How do you grip a surface where small polar side chains, a few isoleucines and exposed backbone lie side by side? That is the problem posed by this patch of strands and loops on a cadherin domain of human Protocadherin Fat 4, where any polar group a binder buries needs a partner to replace water. All structures and binding changes here are computed from modeled interfaces, not measured.

The target: SQSHMSATIPESHSIGSIVRTVSARDRDAAMNGLIKYSISSGNEEGIFAINSSTGILTLAKALDYELCQKHEMTISAIDGGWVARTGYCSVTVNVIDVNDNSPVF

The starting binder, a nanobody: QVQLQESGGGLVQPGGSLRLSCAASGFTSSGGYMSWVRQAPGEGREWVSTIILRDGSTYYADSVKGRFTIARDNVKNTLYLLMDSLKSDDTAVYYCARNDEDFGEFKYWGQGTQVTVSS

A model of the two together, with the target as the first chain:
Amino acid sequence: SQSHMSATIPESHSIGSIVRTVSARDRDAAMNGLIKYSISSGNEEGIFAINSSTGILTLAKALDYELCQKHEMTISAIDGGWVARTGYCSVTVNVIDVNDNSPVF
Amino acid sequence: QVQLQESGGGLVQPGGSLRLSCAASGFTSSGGYMSWVRQAPGEGREWVSTIILRDGSTYYADSVKGRFTIARDNVKNTLYLLMDSLKSDDTAVYYCARNDEDFGEFKYWGQGTQVTVSS
């Protein structure tokens, strides 16, 4: 699986929409589906939410391009199989300025 | 041609139940996802629940988990939100939304249906 993922979304992106799905699979684990996801860093303002069961990354609060153009996060995935393991993936969300549709075009 | 139309909203007492419906027509894609999103008076929008169309998997915001159920009737091409144990905080306009791809911005929105939970 990838150790780094990225997405690019406009600052007008709707709250509740899916930004990206993060998936960590432990092929050695006897209990698939016991993976718990969390955002371990880079989300101190709570802009994003991750579903702990599915790894689906959802926009929880409005984006503001002028405040932050790039959100860099670390996602942890904890496998509760026979031997507990933690995997990490970095996710970068790049924000596009909504005002790019200014009247010059 | 492509339409999402919500219905089933209304006035209900705390602790009550409602079933919202979202009739979908004109869609040709088999992929993507559908969601319920709500907006309370004077507040921003809040995600409620999502179903992934390819595999039928569902998930919920923490504020509604255990009380709400999202379901799809493939024969009627209708999405439901079954709401139990309603609270005053659930008062909002509820929107059905869809994207044809497995992530990204919603392409289609319904017009919304009002749910009011009031003693």

Numbering is sequential along each chain, and substitutions are always in the binder.

The first design combines Tyr33Phe and Glu105Asp. Tyr33, in CDR1, lies against target Ile18 and hydrogen-bonds to its backbone, while Glu105, in CDR3, bonds to target His13 and Ser14. With this pair, predicted binding worsens, and no reliable pose emerges. Losing the tyrosine hydroxyl is a plausible cause, though the two effects cannot be separated.

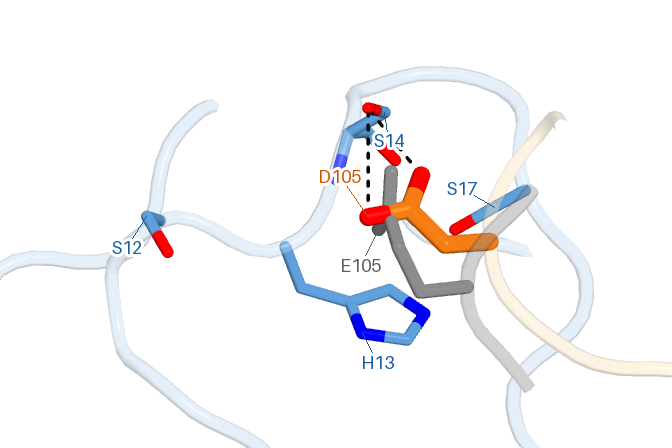
Glu105Asp near target His13 and Ser14, with the old side chain gray, the new one orange and target residues blue. Only one of the repeated predictions is pictured each time, with dashes for its possible hydrogen bonds; the description keeps to bonds found in a majority of the models.

Next come Tyr33Leu and Gly104Leu. Both original residues bond to the backbone of target Ile18, Gly104 through its own backbone. The model suggests that these greatly loosen binding, and it cannot place the binder with confidence. Leucine has no hydroxyl to offer at 33 and may crowd the backbone pairing at 104.

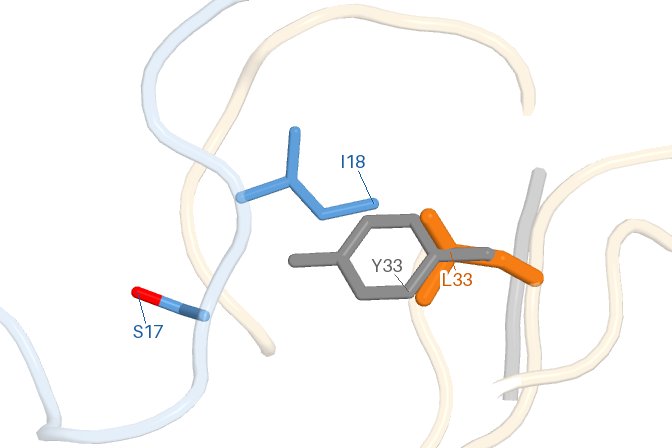
Tyr33Leu, overlaid on the earlier pose, by target Ser17 and Ile18.

Tyr33Phe returns with Asp102Leu, which replaces a CDR3 residue that only grazes target Ile18. The model says the interface weakens sharply, leaving no dependable pose. Beyond the missing hydroxyl, leucine may be unwelcome at a position that perhaps faces water.

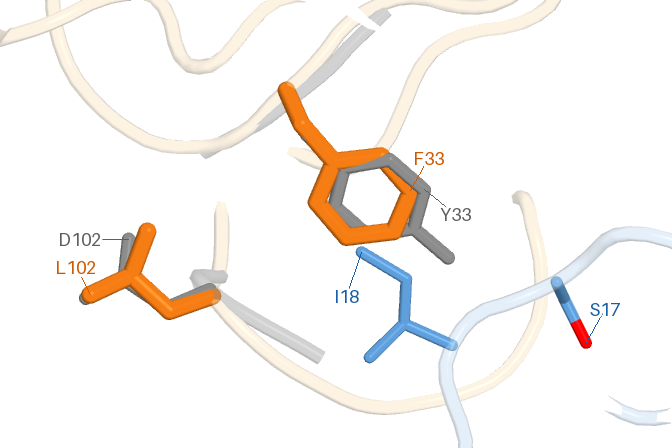
Tyr33Phe and Asp102Leu overlaid by target Ser17 and Ile18.

Another design pairs Tyr59Trp with Glu105Asp. Tyr59, in CDR2, rests on target Asn51 and Ile56, while Glu105 holds the target's His13–Ser14 loop. This form is predicted to perform better than the start and becomes the running best. Trp59 also reaches target Ile18 and Thr58, and Asp105 keeps the Ser14 bonds but gives up the one to His13. The broader ring may supply the gain by covering more surface.

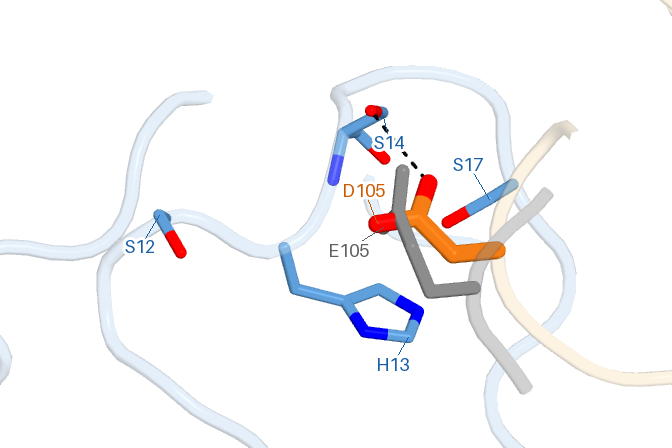
Glu105Asp beside target Ser12, His13 and Ser14.

On that background, Ser57Ile changes a CDR2 residue that skims target Thr54, and Asp105Glu lengthens the acid bonded to target Ser14. Scoring suggests poorer binding. Ile57 now leans on Thr54 and Glu105 keeps the loop contacts, but target Thr58 packs against binder Trp47 instead of Trp59. These contacts do not clearly explain the loss.

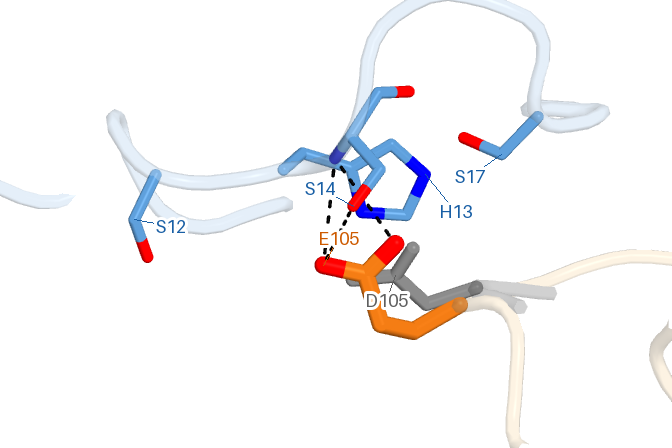
Asp105Glu beside target His13 and Ser14.

Asp105Thr and Phe106Ser alter neighbors in CDR3: the acid bonded to target Ser14 and the ring covering target Ser14, Gly16 and Ser17. The expectation is much weaker binding, with no settled pose. Shrinking both probably sacrifices polar and nonpolar contact together.

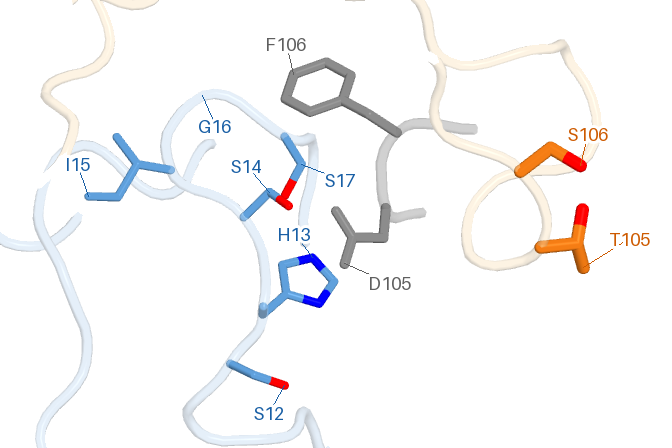
Asp105Thr and Phe106Ser overlaid along target Ser12 to Ser17.

Tyr33His and Trp59Tyr exchange two rings that both touch target Ile18. Computed binding worsens greatly, and the placement is uncertain. Since the starting binder docks with Tyr59, I suspect histidine, which may be too short to reach the target backbone.

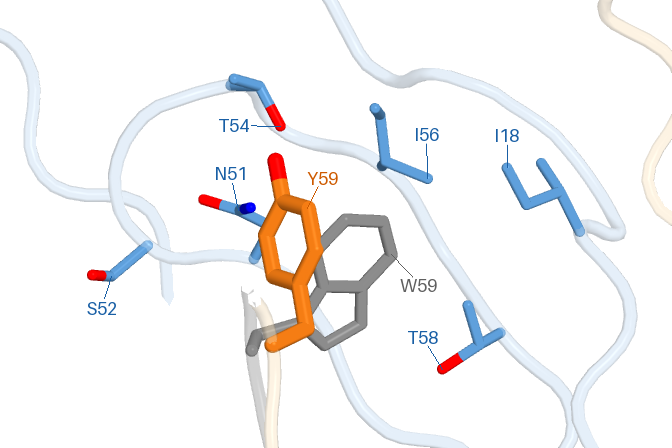
Trp59Tyr overlaid by target Ile18, Asn51, Ile56 and Thr58.

Tyr33Thr replaces the ring on target Ser17 and Ile18, and Thr50Asp changes a CDR2 residue just brushing target Gly16. Modeling suggests far looser binding than the running best, without a convincing complex. Threonine likely cannot span tyrosine's distance, and aspartate may bury an unpaired charge.

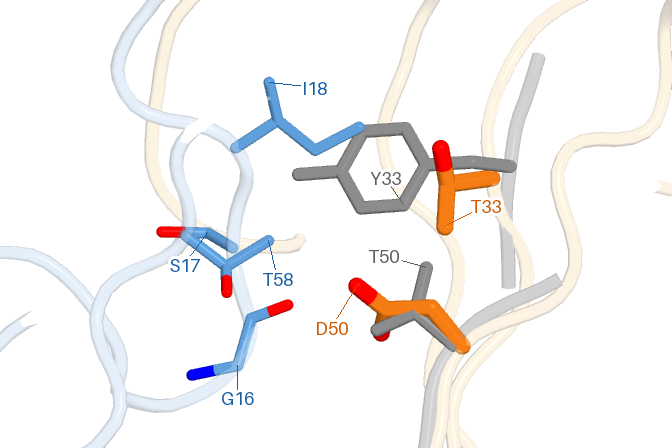
Tyr33Thr and Thr50Asp overlaid by target Gly16, Ile18 and Thr58.

Tyr33Phe with Asp105Tyr changes the side chains bonded to the backbone of target Ile18 and Ser14. The model says the interface is much weaker and offers no trustworthy geometry. Both polar anchors are plausibly lost, one for want of a hydroxyl and the other through bulk.

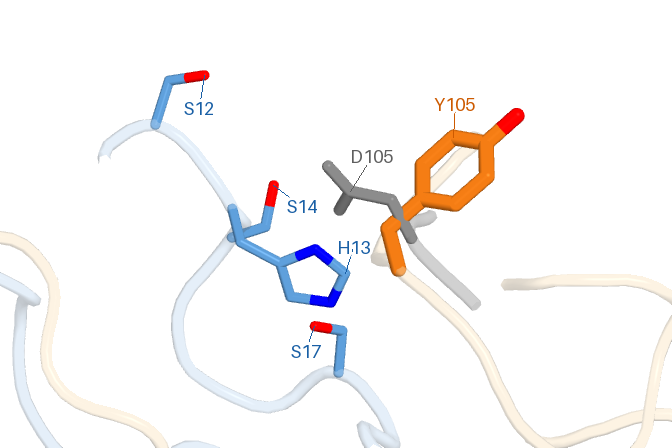
Asp105Tyr overlaid by target His13 and Ser14.

Tyr33Pro removes the ring on target Ile18, while Ser57Thr adds a methyl near target Thr54. This form is predicted to perform far worse than the running best and finds no clear pose. Proline cannot replace the hydroxyl and may distort CDR1.

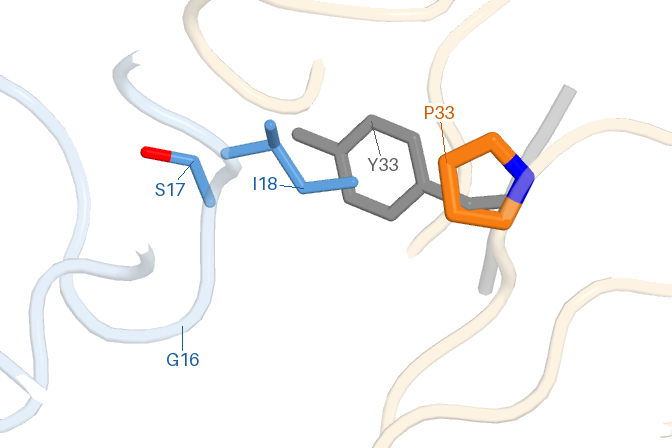
Tyr33Pro overlaid by target Gly16, Ser17 and Ile18.

Ile52Val trims a CDR2 side chain resting on target Ile56, and Gly104His adds a side chain where the backbone pairs with target Ile18. Scoring suggests much poorer binding, with docking unresolved. Glycine may permit a close approach that histidine obstructs, although the trimmed packing could also matter.

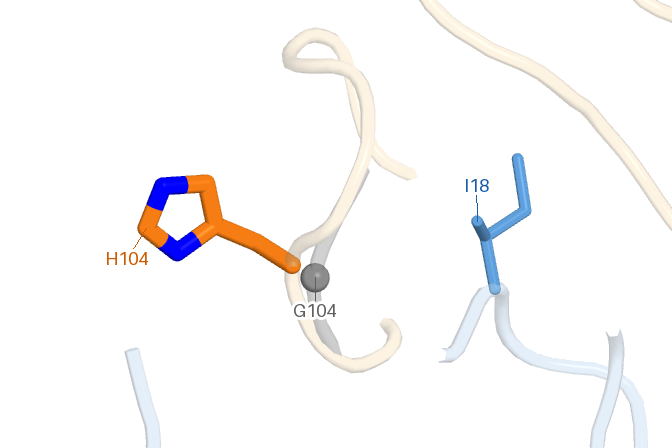
Gly104His beside target Ile18.

Ser57Thr, at the fringe near target Thr54, now accompanies Gly104Lys, opposite target Ile18. My guess from the model is that binding weakens severely, and no credible pose appears. As with leucine and histidine, there may be no room for the side chain at 104.

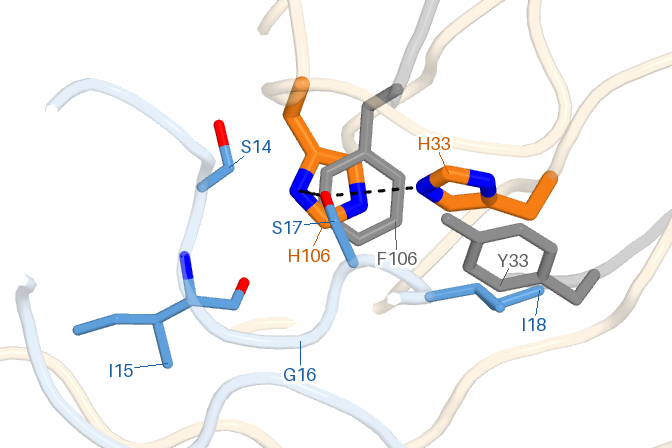
Phe106His and Tyr33His along target Ser14 to Ile18.

Those two histidine substitutions form a separate design, tried between the Gly104His and Gly104Lys designs on the same running best. Tyr33His and Phe106His replace the rings covering target Ser14, Gly16, Ser17 and Ile18. Predicted binding worsens greatly, again without a reliable pose. Smaller, more polar rings probably cover this stretch poorly, and His33 may miss the backbone bond.

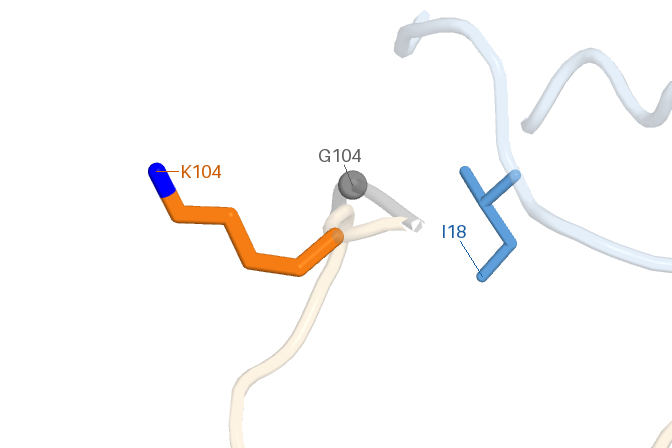
Gly104Lys beside target Ile18.

Trp59Lys replaces the ring spanning target Ile18, Asn51, Ile56 and Thr58, and Phe103Tyr adds a hydroxyl to a CDR3 ring on target Ile18. Modeling suggests much looser binding and leaves the orientation in doubt. A flexible, charged lysine seems a poor stand-in for a flat surface over isoleucines.

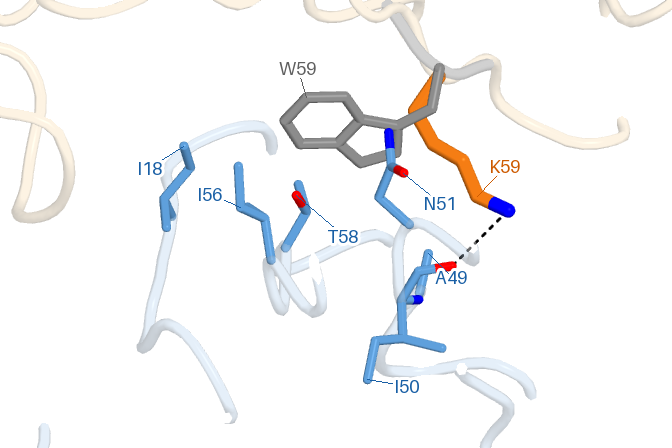
Trp59Lys by target Ile18, Asn51, Ile56 and Thr58.

Asp102Asn neutralizes the residue grazing target Ile18, and Phe106Ile replaces the ring over target Ser14, Gly16 and Ser17. The model says the interface strengthens greatly, so both join the running best. Their own contact partners stay the same. Elsewhere, binder Ser35 now packs against target Gly16, binder Val37 meets target Ile15, and binder Trp47 makes a backbone hydrogen bond with target Ala60, while binder Trp109 leaves target Ser14. Perhaps the smaller isoleucine lets the framework settle closer, though removing the charge could contribute.

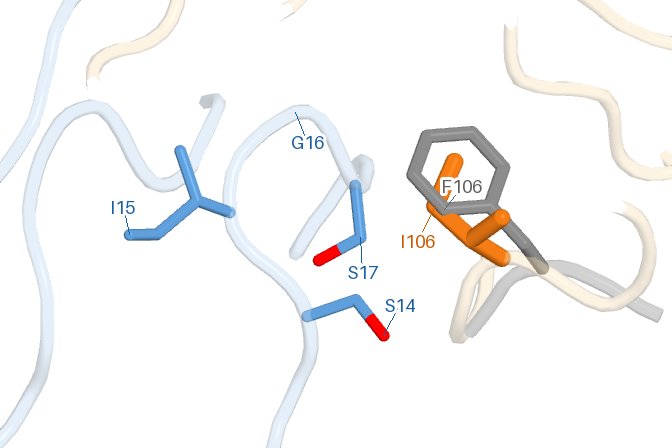
Phe106Ile along target Ser14 to Ser17.

From there, Asp105Glu and Ile106Pro change the acid bonded to target Ser14 and its neighbor over target Gly16 and Ser17. This form is predicted to perform far worse than the running best, with no secure placement. Other designs dock with glutamate, so proline's constrained backbone is the likelier cause.

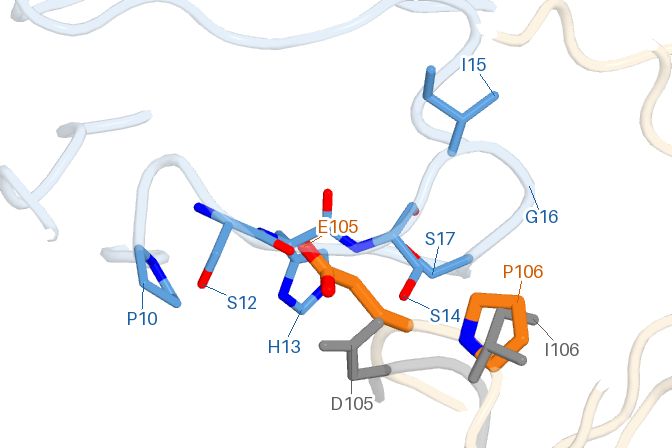
Asp105Glu and Ile106Pro overlaid along target Ser12 to Ser17.

Trp59Tyr and Asp105Glu restore two starting residues. At this stage Trp59 covers target Ile18, Asn51 and Ile56 and bonds to target Thr58, while Asp105 holds target Ser14. Scoring suggests poorer binding. Tyr59 keeps the Thr58 bond but loses Ile18, Glu105 regains its bond to target His13, and binder Ser57 loses one to target Asn51. The recovered bond apparently does not offset the losses around CDR2.

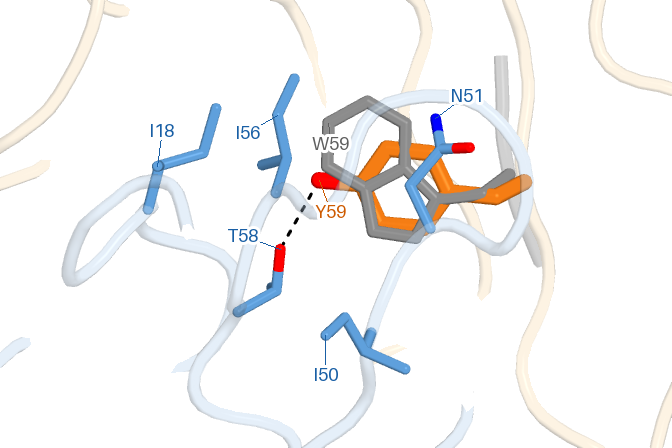
Trp59Tyr by target Ile18, Asn51, Ile56 and Thr58.

Tyr33Asn and Phe103Val shrink two rings, the first bonded to target Ile18 and the second now only skirting it. I expect from the model that binding weakens greatly, and the pose is undetermined. Asparagine can hydrogen-bond but probably lacks tyrosine's reach.

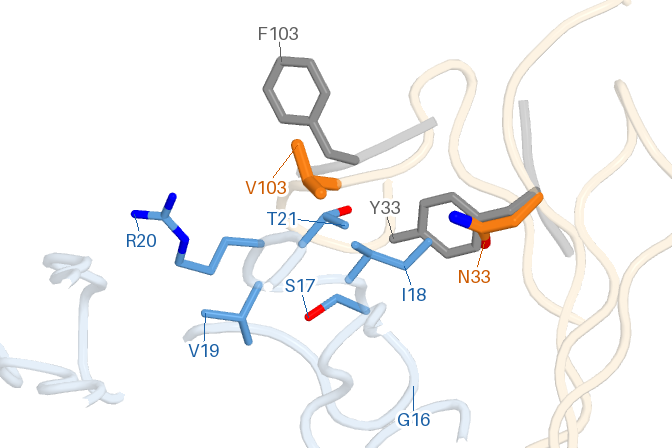
Tyr33Asn and Phe103Val overlaid along target Gly16 to Thr21.

The best design overall carries Tyr59Trp, Asp102Asn, Glu105Asp and Phe106Ile. It is predicted to bind far better than the start, with moderate confidence in the interface.

Its sequence: QVQLQESGGGLVQPGGSLRLSCAASGFTSSGGYMSWVRQAPGEGREWVSTIILRDGSTWYADSVKGRFTIARDNVKNTLYLLMDSLKSDDTAVYYCARNDENFGDIKYWGQGTQVTVSS

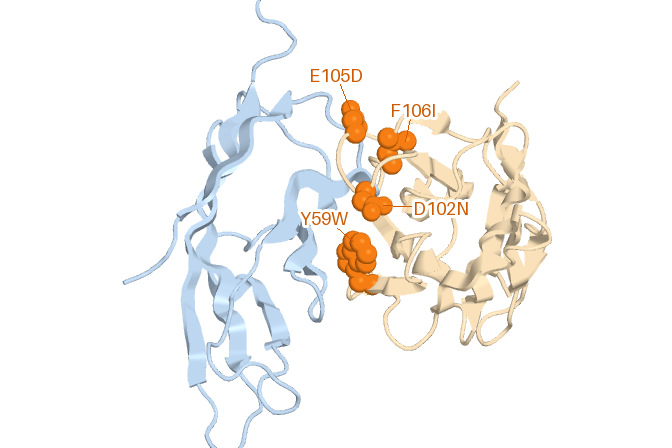
The final complex, with the target pale blue, the binder pale orange and side chains that differ from the start as orange spheres.

The predictions favor a binder that satisfies this target's exposed backbone: Tyr33 and Gly104 for target Ile18, and an acid at 105, preferably aspartate alongside Trp59, for target Ser14. They favor a broad aromatic at 59 spanning target Ile18, Asn51, Ile56 and Thr58, supported by binder Ile52 and Ser57. A compact hydrophobic residue at 106, together with neutral Asn102, goes with added contact from binder Ser35, Val37 and Trp47. Substitutions come in pairs throughout, so individual preferences remain inferences, but the predictions argue against replacing Tyr33, adding a side chain at 104, putting lysine at 59, or using a polar residue or proline at 106.